# Side-chain preferences at a nanobody interface with an Mrr domain protein

The target is a Campylobacterales protein containing a type IV restriction endonuclease domain of the Mrr family, and the sequence used here may be only one domain of it. The binder is a nanobody of 113 residues.

Target sequence: MLFESDVISSVCDFLKNYDFEIVQQLNENQKGDDIIAINKNFKIYIEAKGETSSKKTSNRFGKEFNTSQKKVHVSQALYRAIKMKEENNSLSGIALPETNAHKSLIEPIKKTLNEIGIEVFWVDSYGTVRVENFSKIF

Starting nanobody: QVQLQESGGGLVQAGGSLRLSCAASGNIFSSGAMGWYRQAPGKEREFVAAITTSGSTFYADSVKGRFTISRDNAKNTVYLQMNSLKPEDTAVYYCASGGGTYWGQGTQVTVSS

Here is the predicted structure of the unmutated complex.
Amino acid sequence: MLFESDVISSVCDFLKNYDFEIVQQLNENQKGDDIIAINKNFKIYIEAKGETSSKKTSNRFGKEFNTSQKKVHVSQALYRAIKMKEENNSLSGIALPETNAHKSLIEPIKKTLNEIGIEVFWVDSYGTVRVENFSKIF
Amino acid sequence: QVQLQESGGGLVQAGGSLRLSCAASGNIFSSGAMGWYRQAPGKEREFVAAITTSGSTFYADSVKGRFTISRDNAKNTVYLQMNSLKPEDTAVYYCASGGGTYWGQGTQVTVSS
């Protein structure tokens, strides 16, 4: 199971392979967008979610989110990603654990995400990143 | 082992200026973007500024036009020039590499009204 920080770390490592330098990489104790990265050609904003609570002070620390919670988290990430795309001349995306639950939430809207240019980064349990690659830069 | 070391903090009057320095090990300095973060008492740490290895800069909205980040590759050093300081800028300022992979120990900046 992946904490949000695991998803963030994996995506940052992936981005470095495409010559991005990480400008911002947040944890649960910081405000702002989870990942901001830039390379010669692009700036990208990415909102990440984990599959378990990463707040050490939460009574849910380490407990997997239920289906309703995952839907809320994906909705929040999508809103922030769309807002960042609207406000910036940049790439924007979301990063999620590659689980059946998260894929089931994205699959029905995948065509629309492609059309509006919201990238999806999938992180498996080994930290391997797969990208829908709507932008064709990965 | 200390890989990032901040200096240049202190007490300054509102409207004044300070220049922070961050000395980095060469392998850290050349491996990715360098940046500054700050944490005020009782608040979460927040991004201030970053500079890439190629010299591109990025700033938080709250400091744009007042703060300037720069780098000296010969000295493996990143600077934060802070002008027009406000009491709200009072915080511990941390140097960081790779967007938060390595952190310095911080330097206190106090802006009196």

The site centres on a strand running from target Glu21 to Gln25. Other strand residues, including Ile36, Ile38, Asn39, Lys43 and Tyr45, lie nearby, while helical Lys16 and the loop residues Asn29, Lys31 and Lys40 mark the margins. Both chains are numbered sequentially, without an antibody numbering scheme.

Every structure here is a model, and every judgement of binding rests on a predicted interface score, not a measurement. Each variant is compared with the parent sequence, meaning the best design up to that point.

## CDR2 and the target strands

The first variant combines two swaps in CDR2, T53Y and F58V. Binder Thr53 hydrogen-bonds to target Glu21 through both backbone and side chain, and Phe58 rests against target Val23, Ile36 and Lys43. The pair ranks lower than the parent sequence. No reliable complex is predicted, and although either a disturbed polar contact or reduced hydrophobic cover could be responsible, the two swaps cannot be separated.

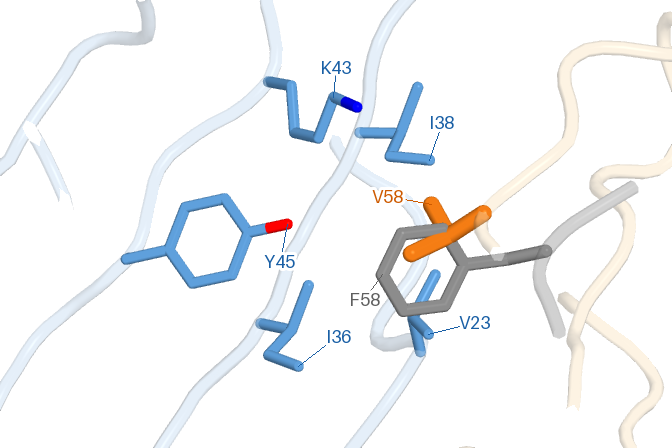
The F58V swap beside target Val23, Ile36, Ile38, Lys43 and Tyr45, with the old side chain in gray, the new one in orange and target residues in blue. Here and below, any dashes link polar atoms that lie close in one sampled model; the discussion ignores those that don't recur across predictions.

F58P changes only the phenylalanine that covers target Val23, Ile36 and Lys43. Predicted affinity falls, and the binder's placement becomes uncertain. Proline has a short reach and no backbone NH, so it may both leave the hydrophobic patch exposed and distort the binder's own strand.

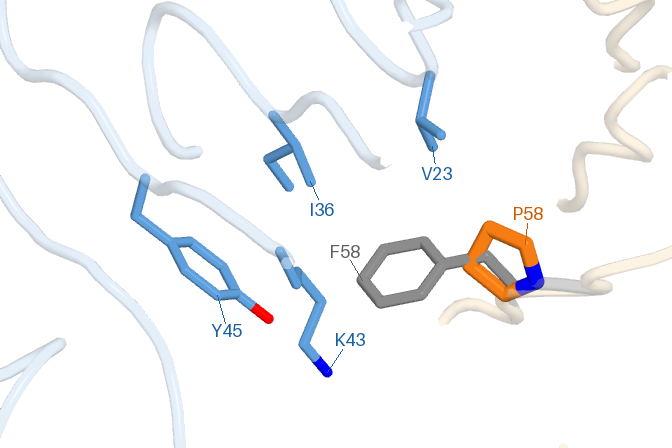
F58P laid onto the earlier design's pose, with target Val23, Ile36, Lys43 and Tyr45.

A33I and T52N together alter two other neighbours of target Glu21: binder Ala33 in CDR1 hydrogen-bonds to it through the backbone, and Thr52 lies against it. This variant underperforms in silico and yields no dependable model of the complex. Crowding by isoleucine or the loss of threonine's compact shape might explain this, but neither swap can be blamed individually.

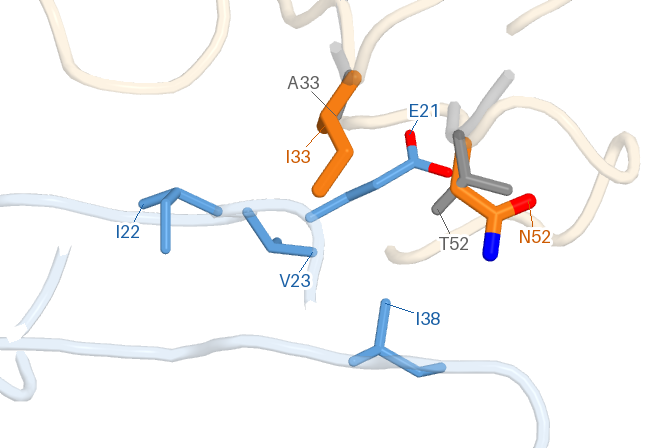
A33I and T52N laid onto the earlier design's pose, with target Glu21, Ile22, Val23 and Ile38.

T53I gives a similar branched shape, without the hydroxyl, to the binder residue that hydrogen-bonds twice to target Glu21. The swap is expected to hurt, and the prediction settles on no clear arrangement. The hydroxyl is the likely missing piece, since a hydrocarbon side chain cannot donate a hydrogen bond to a carboxylate.

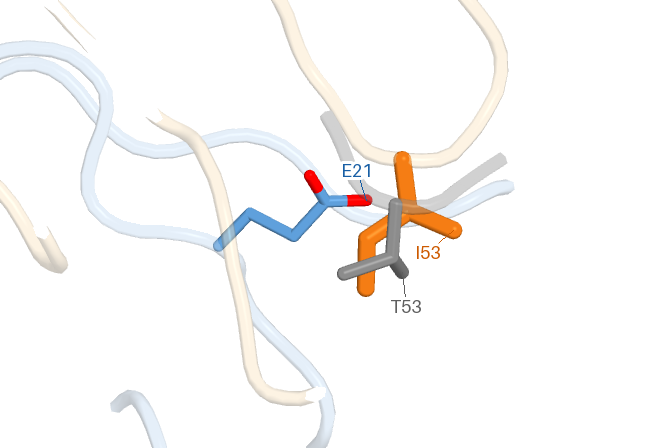
T53I shown with target Glu21.

In T52K, a long, positively charged side chain replaces the binder threonine that leans on target Glu21. The variant is inferior by the score. With no trustworthy pose to inspect, one can only infer that a nearby acid is not enough to accommodate lysine where a compact residue sat.

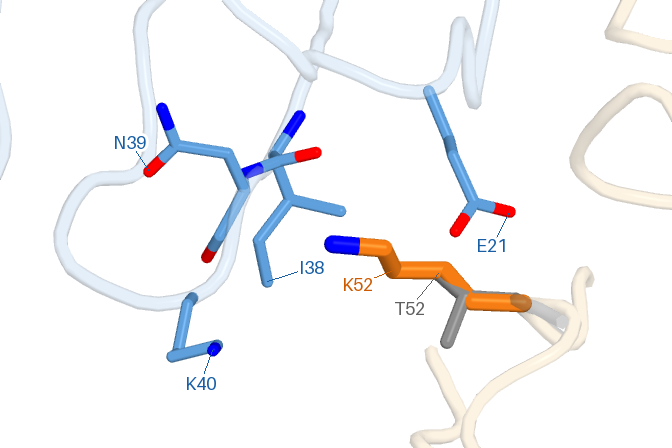
T52K laid onto the earlier design's pose, with target Glu21, Ile38, Asn39 and Lys40.

## CDR3 along the strand edge

Binder Thr101 only grazes target Lys16 and Gln25, and T101Q offers them a longer polar side chain. It ranks lower, with no well-defined binding mode. The slight original contacts do not explain the loss.

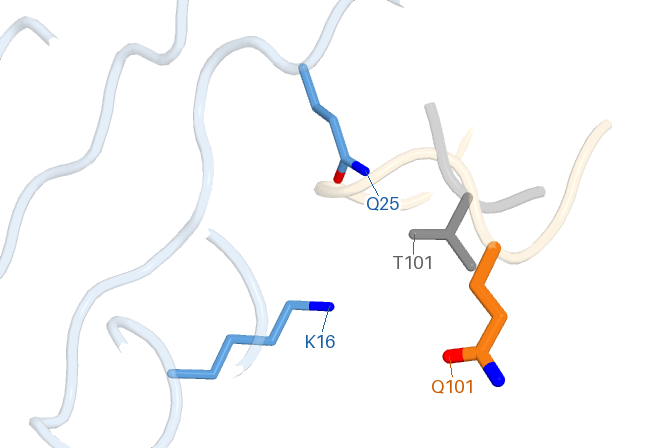
T101Q shown with target Lys16 and Gln25.

G99A adds a methyl group to a binder residue whose backbone hydrogen-bonds with the backbones of target Ile22 and Gln25. Predicted affinity drops, and the complex is no longer modelled with confidence. Such close main-chain pairing probably favors glycine, which takes up little room and adopts angles difficult for other residues.

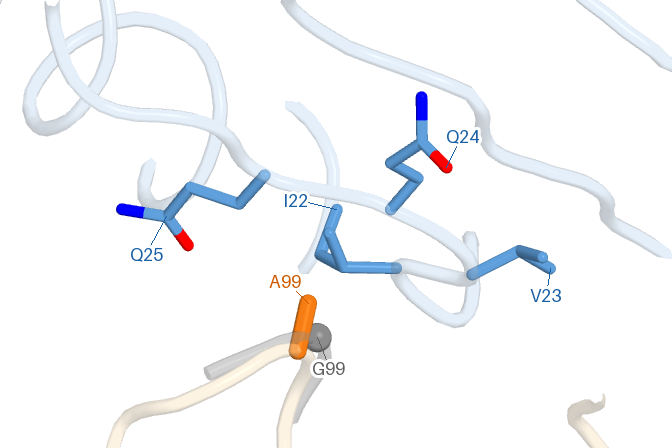
G99A beside target Ile22, Val23, Gln24 and Gln25.

The adjacent binder residue, Gly98, makes only marginal contact with target Ile22 and Gln25, and G98V gives it a branched hydrophobic side chain. The variant underperforms the parent sequence in silico. Its docking is unresolved, though valine could plausibly restrict the loop while offering nothing to the polar groups around it. The starting nanobody therefore remains the parent sequence.

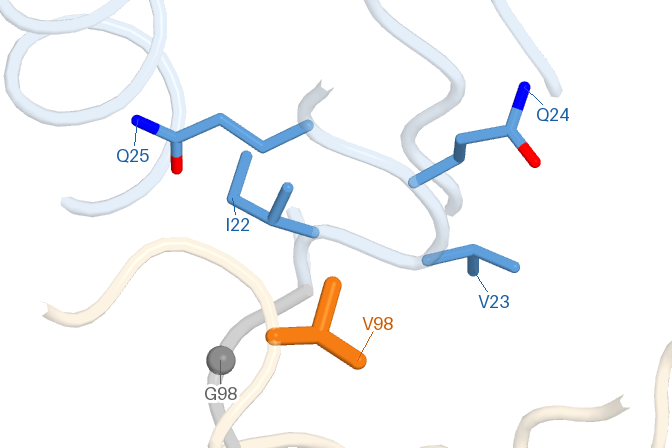
G98V beside target Ile22, Val23, Gln24 and Gln25.

## The tip of CDR2

Binder Ser54 just brushes target Glu21, and S54F replaces it with an aromatic ring. The variant is far superior by the score and becomes the parent sequence. Phe54 lies across target Glu21, Ile38, Asn39 and Lys40, while binder Glu44 in the framework loses its contact with target Lys31. The ring probably helps by covering surface that serine cannot reach, including the isoleucine and the nonpolar stems of the charged side chains.

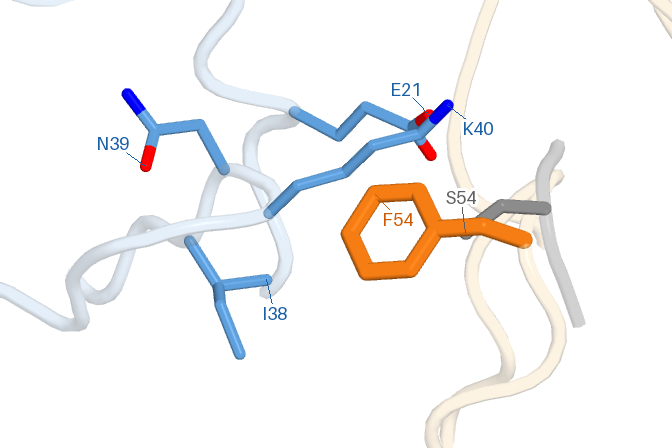
S54F shown with target Glu21, Ile38, Asn39 and Lys40.

## CDR1 and CDR3 near the helix

In the new parent sequence, binder Gly98 forms a backbone hydrogen bond to target Gln25. G98N adds a small amide there. The ranking is essentially unchanged, and the swap is not retained. Asn98 hydrogen-bonds to the backbone of target Ile22, binder Thr101 gains a bond to target Lys16, and binder Phe47 meets target Gln24. Binder Gly99, however, loses its backbone bond with Gln25, so gains and losses may cancel.

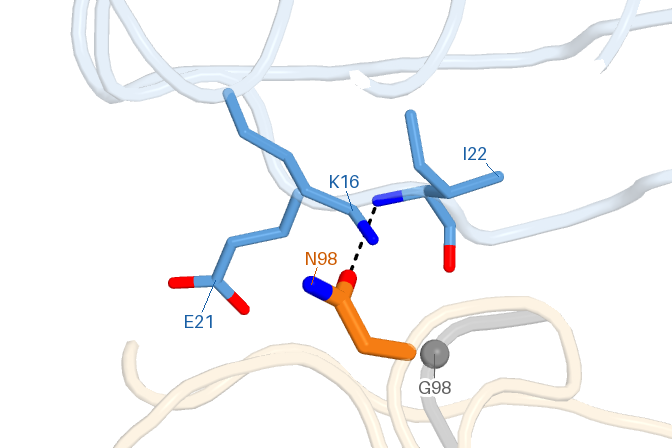
G98N shown with target Lys16, Glu21 and Ile22.

Another variant pairs G98N with G32N, replacing both the glycine bonded to target Gln25 and a CDR1 glycine that scarcely reaches target Glu21. It outperforms the parent sequence in silico, and both swaps are carried forward. The two asparagines each hydrogen-bond to target Lys16, and Asn98 also rests on Ile22 while keeping the backbone bond to Gln25. Amide oxygens are suitable acceptors for a lysine's ammonium group. Since G98N alone is neutral, G32N appears to matter, but it is untested alone and may depend on its partner.

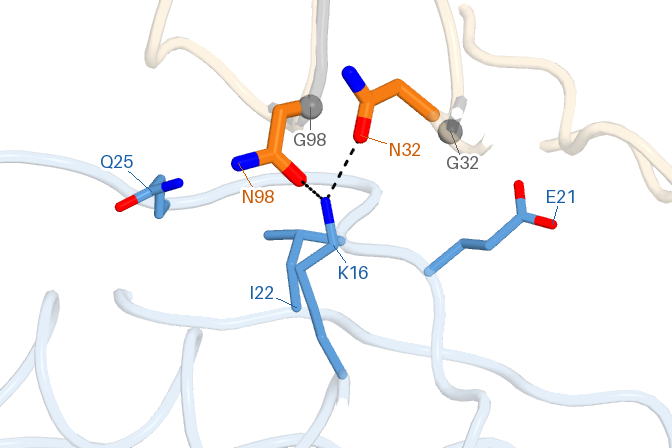
G98N and G32N with target Lys16, Glu21, Ile22 and Gln25.

N98L substitutes a hydrocarbon of similar size for the binder asparagine that engages target Lys16, Ile22 and Gln25. Predicted affinity falls steeply, and no credible pose remains. Leucine cannot accept a hydrogen bond from Lys16. As glycine is tolerated here and valine is not, the trouble probably also involves putting nonpolar bulk among polar groups.

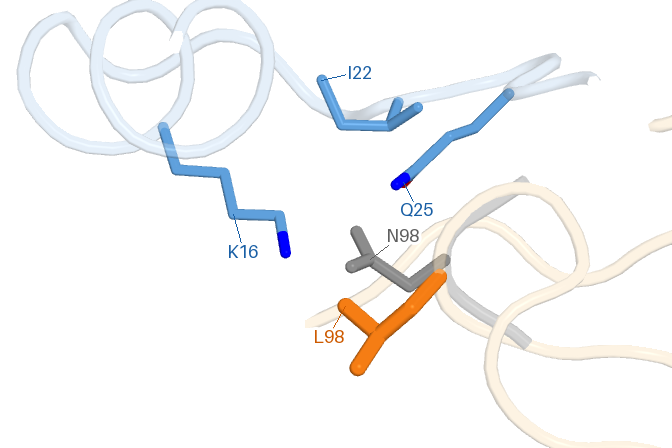
N98L shown with target Lys16, Ile22 and Gln25.

S30R introduces a positive charge at a CDR1 position with no consistent contact to the target. The variant scores about level with the parent sequence and is not kept. Arg30 finds no stable partner either, which likely explains the indifference.

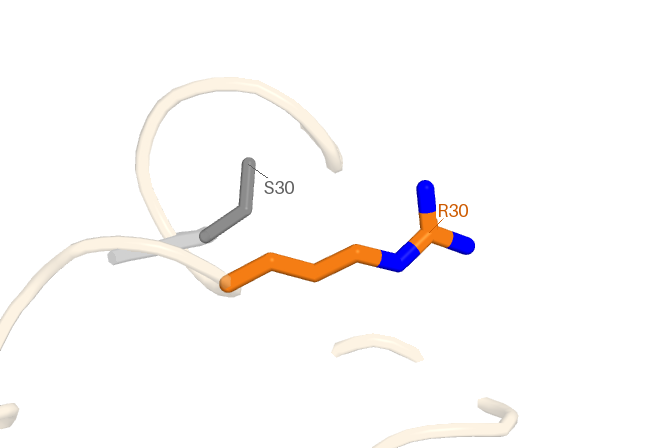
S30R, with no target residue close enough to be drawn.

## The hydrophobic patch and the surrounding loops

Binder Phe58 now lies against target Val23, Ile38 and Lys43, and F58L exchanges its ring for a smaller aliphatic side chain. This variant ranks higher and becomes the parent sequence. Leu58 settles against target Ile36, and binder Thr52 gains contact with Ile38. Leucine touches fewer residues itself, but it may fit the patch better and let CDR2 sit closer, while keeping a reach that valine and proline lack.

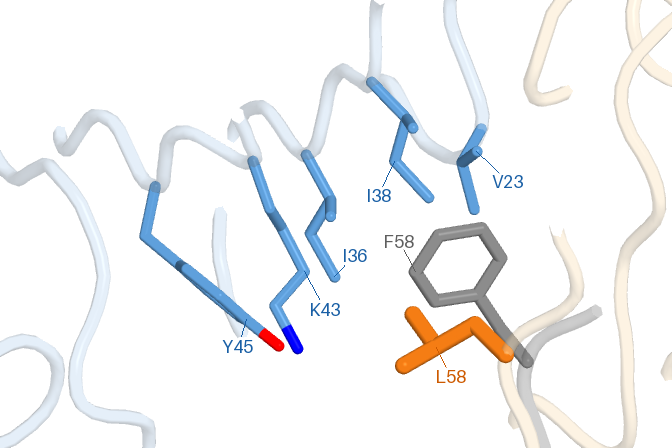
F58L among target Val23, Ile36, Ile38, Lys43 and Tyr45.

G99A is tested again in this background, where binder Gly99 still pairs with the backbones of target Ile22 and Gln25. The swap is expected to hurt here too. Ala99 touches Ile22, Gln24 and Gln25, but the backbone hydrogen bonds are gone. Binder Phe47 also loses contact with target Val23, and binder Thr101 loses a hydrogen bond to Gln25. The methyl group seems to displace the loop enough to disturb contacts well beyond its own position.

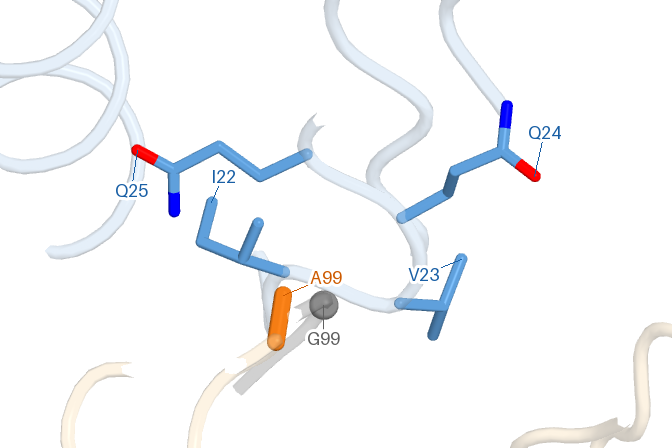
G99A in the later parent sequence, with target Ile22, Val23, Gln24 and Gln25.

T53K offers target Glu21 an opposite charge in place of the binder threonine that hydrogen-bonds to it through backbone and side chain. The result is inferior by the score. Lys53 keeps the backbone bond and still lies against Glu21, but loses the side-chain bond and forms no salt bridge. Together with T53I, this suggests that a short, well-placed donor matters more than charge.

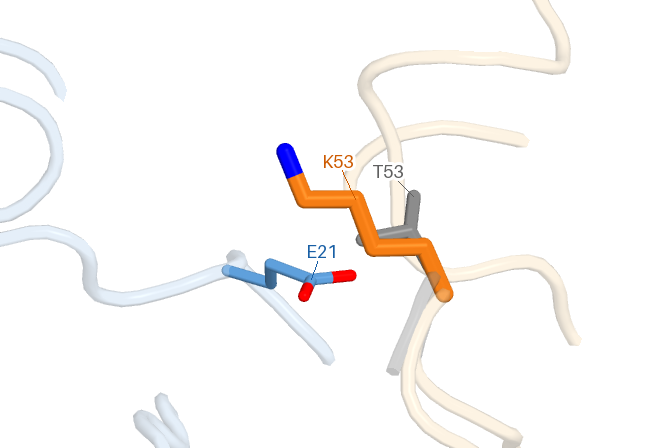
T53K shown with target Glu21.

S31G removes the side chain of a CDR1 serine that only skims target Glu21. Predicted affinity holds steady, and the parent sequence is kept. Gly31 is just as peripheral, so the serine's hydroxyl probably contributes little.

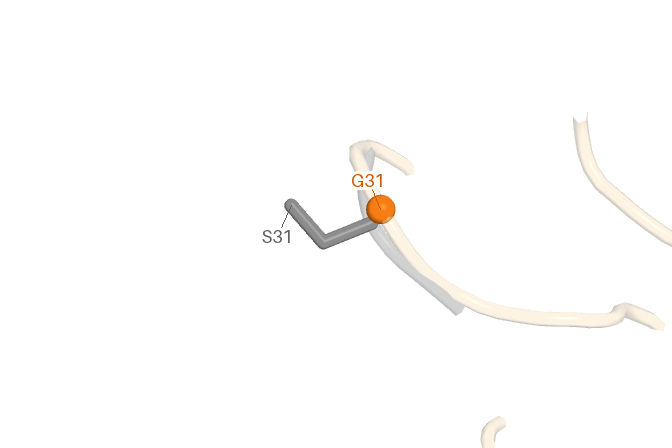
S31G, with no target residue near enough to be drawn.

L58Q puts a polar amide in place of the binder leucine resting on target Ile36. The variant underperforms in silico and is discarded. Gln58 contacts target Val23 and hydrogen-bonds to Lys43, but leaves Ile36. The new bond apparently fails to repay the lost hydrophobic fit.

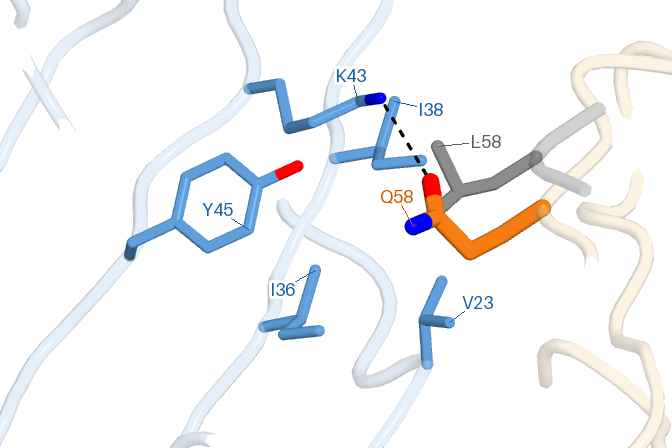
L58Q among target Val23, Ile36, Ile38, Lys43 and Tyr45.

## The assembled interface

The best design carries G32N, S54F, F58L and G98N. It ranks far higher than the starting nanobody, and its interface is predicted with confidence.

Final nanobody: QVQLQESGGGLVQAGGSLRLSCAASGNIFSSNAMGWYRQAPGKEREFVAAITTFGSTLYADSVKGRFTISRDNAKNTVYLQMNSLKPEDTAVYYCASNGGTYWGQGTQVTVSS

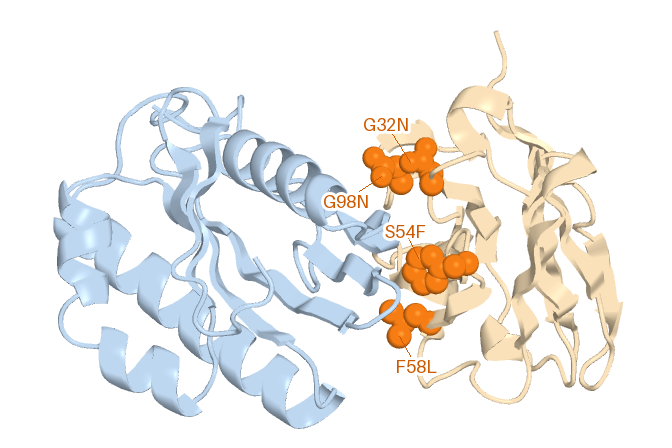
The whole final complex, with the target in pale blue, the binder in pale orange and the side chains that differ from the start as orange spheres.

The predictions favor a binder that holds the target's Glu21 to Gln25 strand with small, closely placed residues. Binder Gly99 pairs with the backbones of Ile22 and Gln25, while the Ala33 backbone and Thr53 hydrogen-bond to Glu21, with compact Thr52 alongside. Binder Thr101 and Tyr37 add hydrogen bonds to target Gln25 and Gln24 respectively, and Phe47 and Ala50 cover Val23. Of these, Tyr37, Phe47 and Ala50 are never varied, so their preferences remain unknown.

Around this core, the models favor an aromatic ring at binder position 54 over target Ile38 and Lys40, and a medium-sized aliphatic residue at 58 against Ile36. They also favor paired asparagines at 32 and 98 as acceptors for target Lys16. Binder positions 30 and 31 appear indifferent to the swaps tried.

The predictions argue against adding even a methyl group at binder position 99, placing hydrophobic bulk at 98, or using proline or glutamine at 58. They likewise disfavor giving up the hydroxyl at 53, putting glutamine at 101, or approaching target Glu21 with lysine from 52 or 53. At this site, modelled binding improves when new surface is engaged and the hydrogen bonds along the central strand stay intact.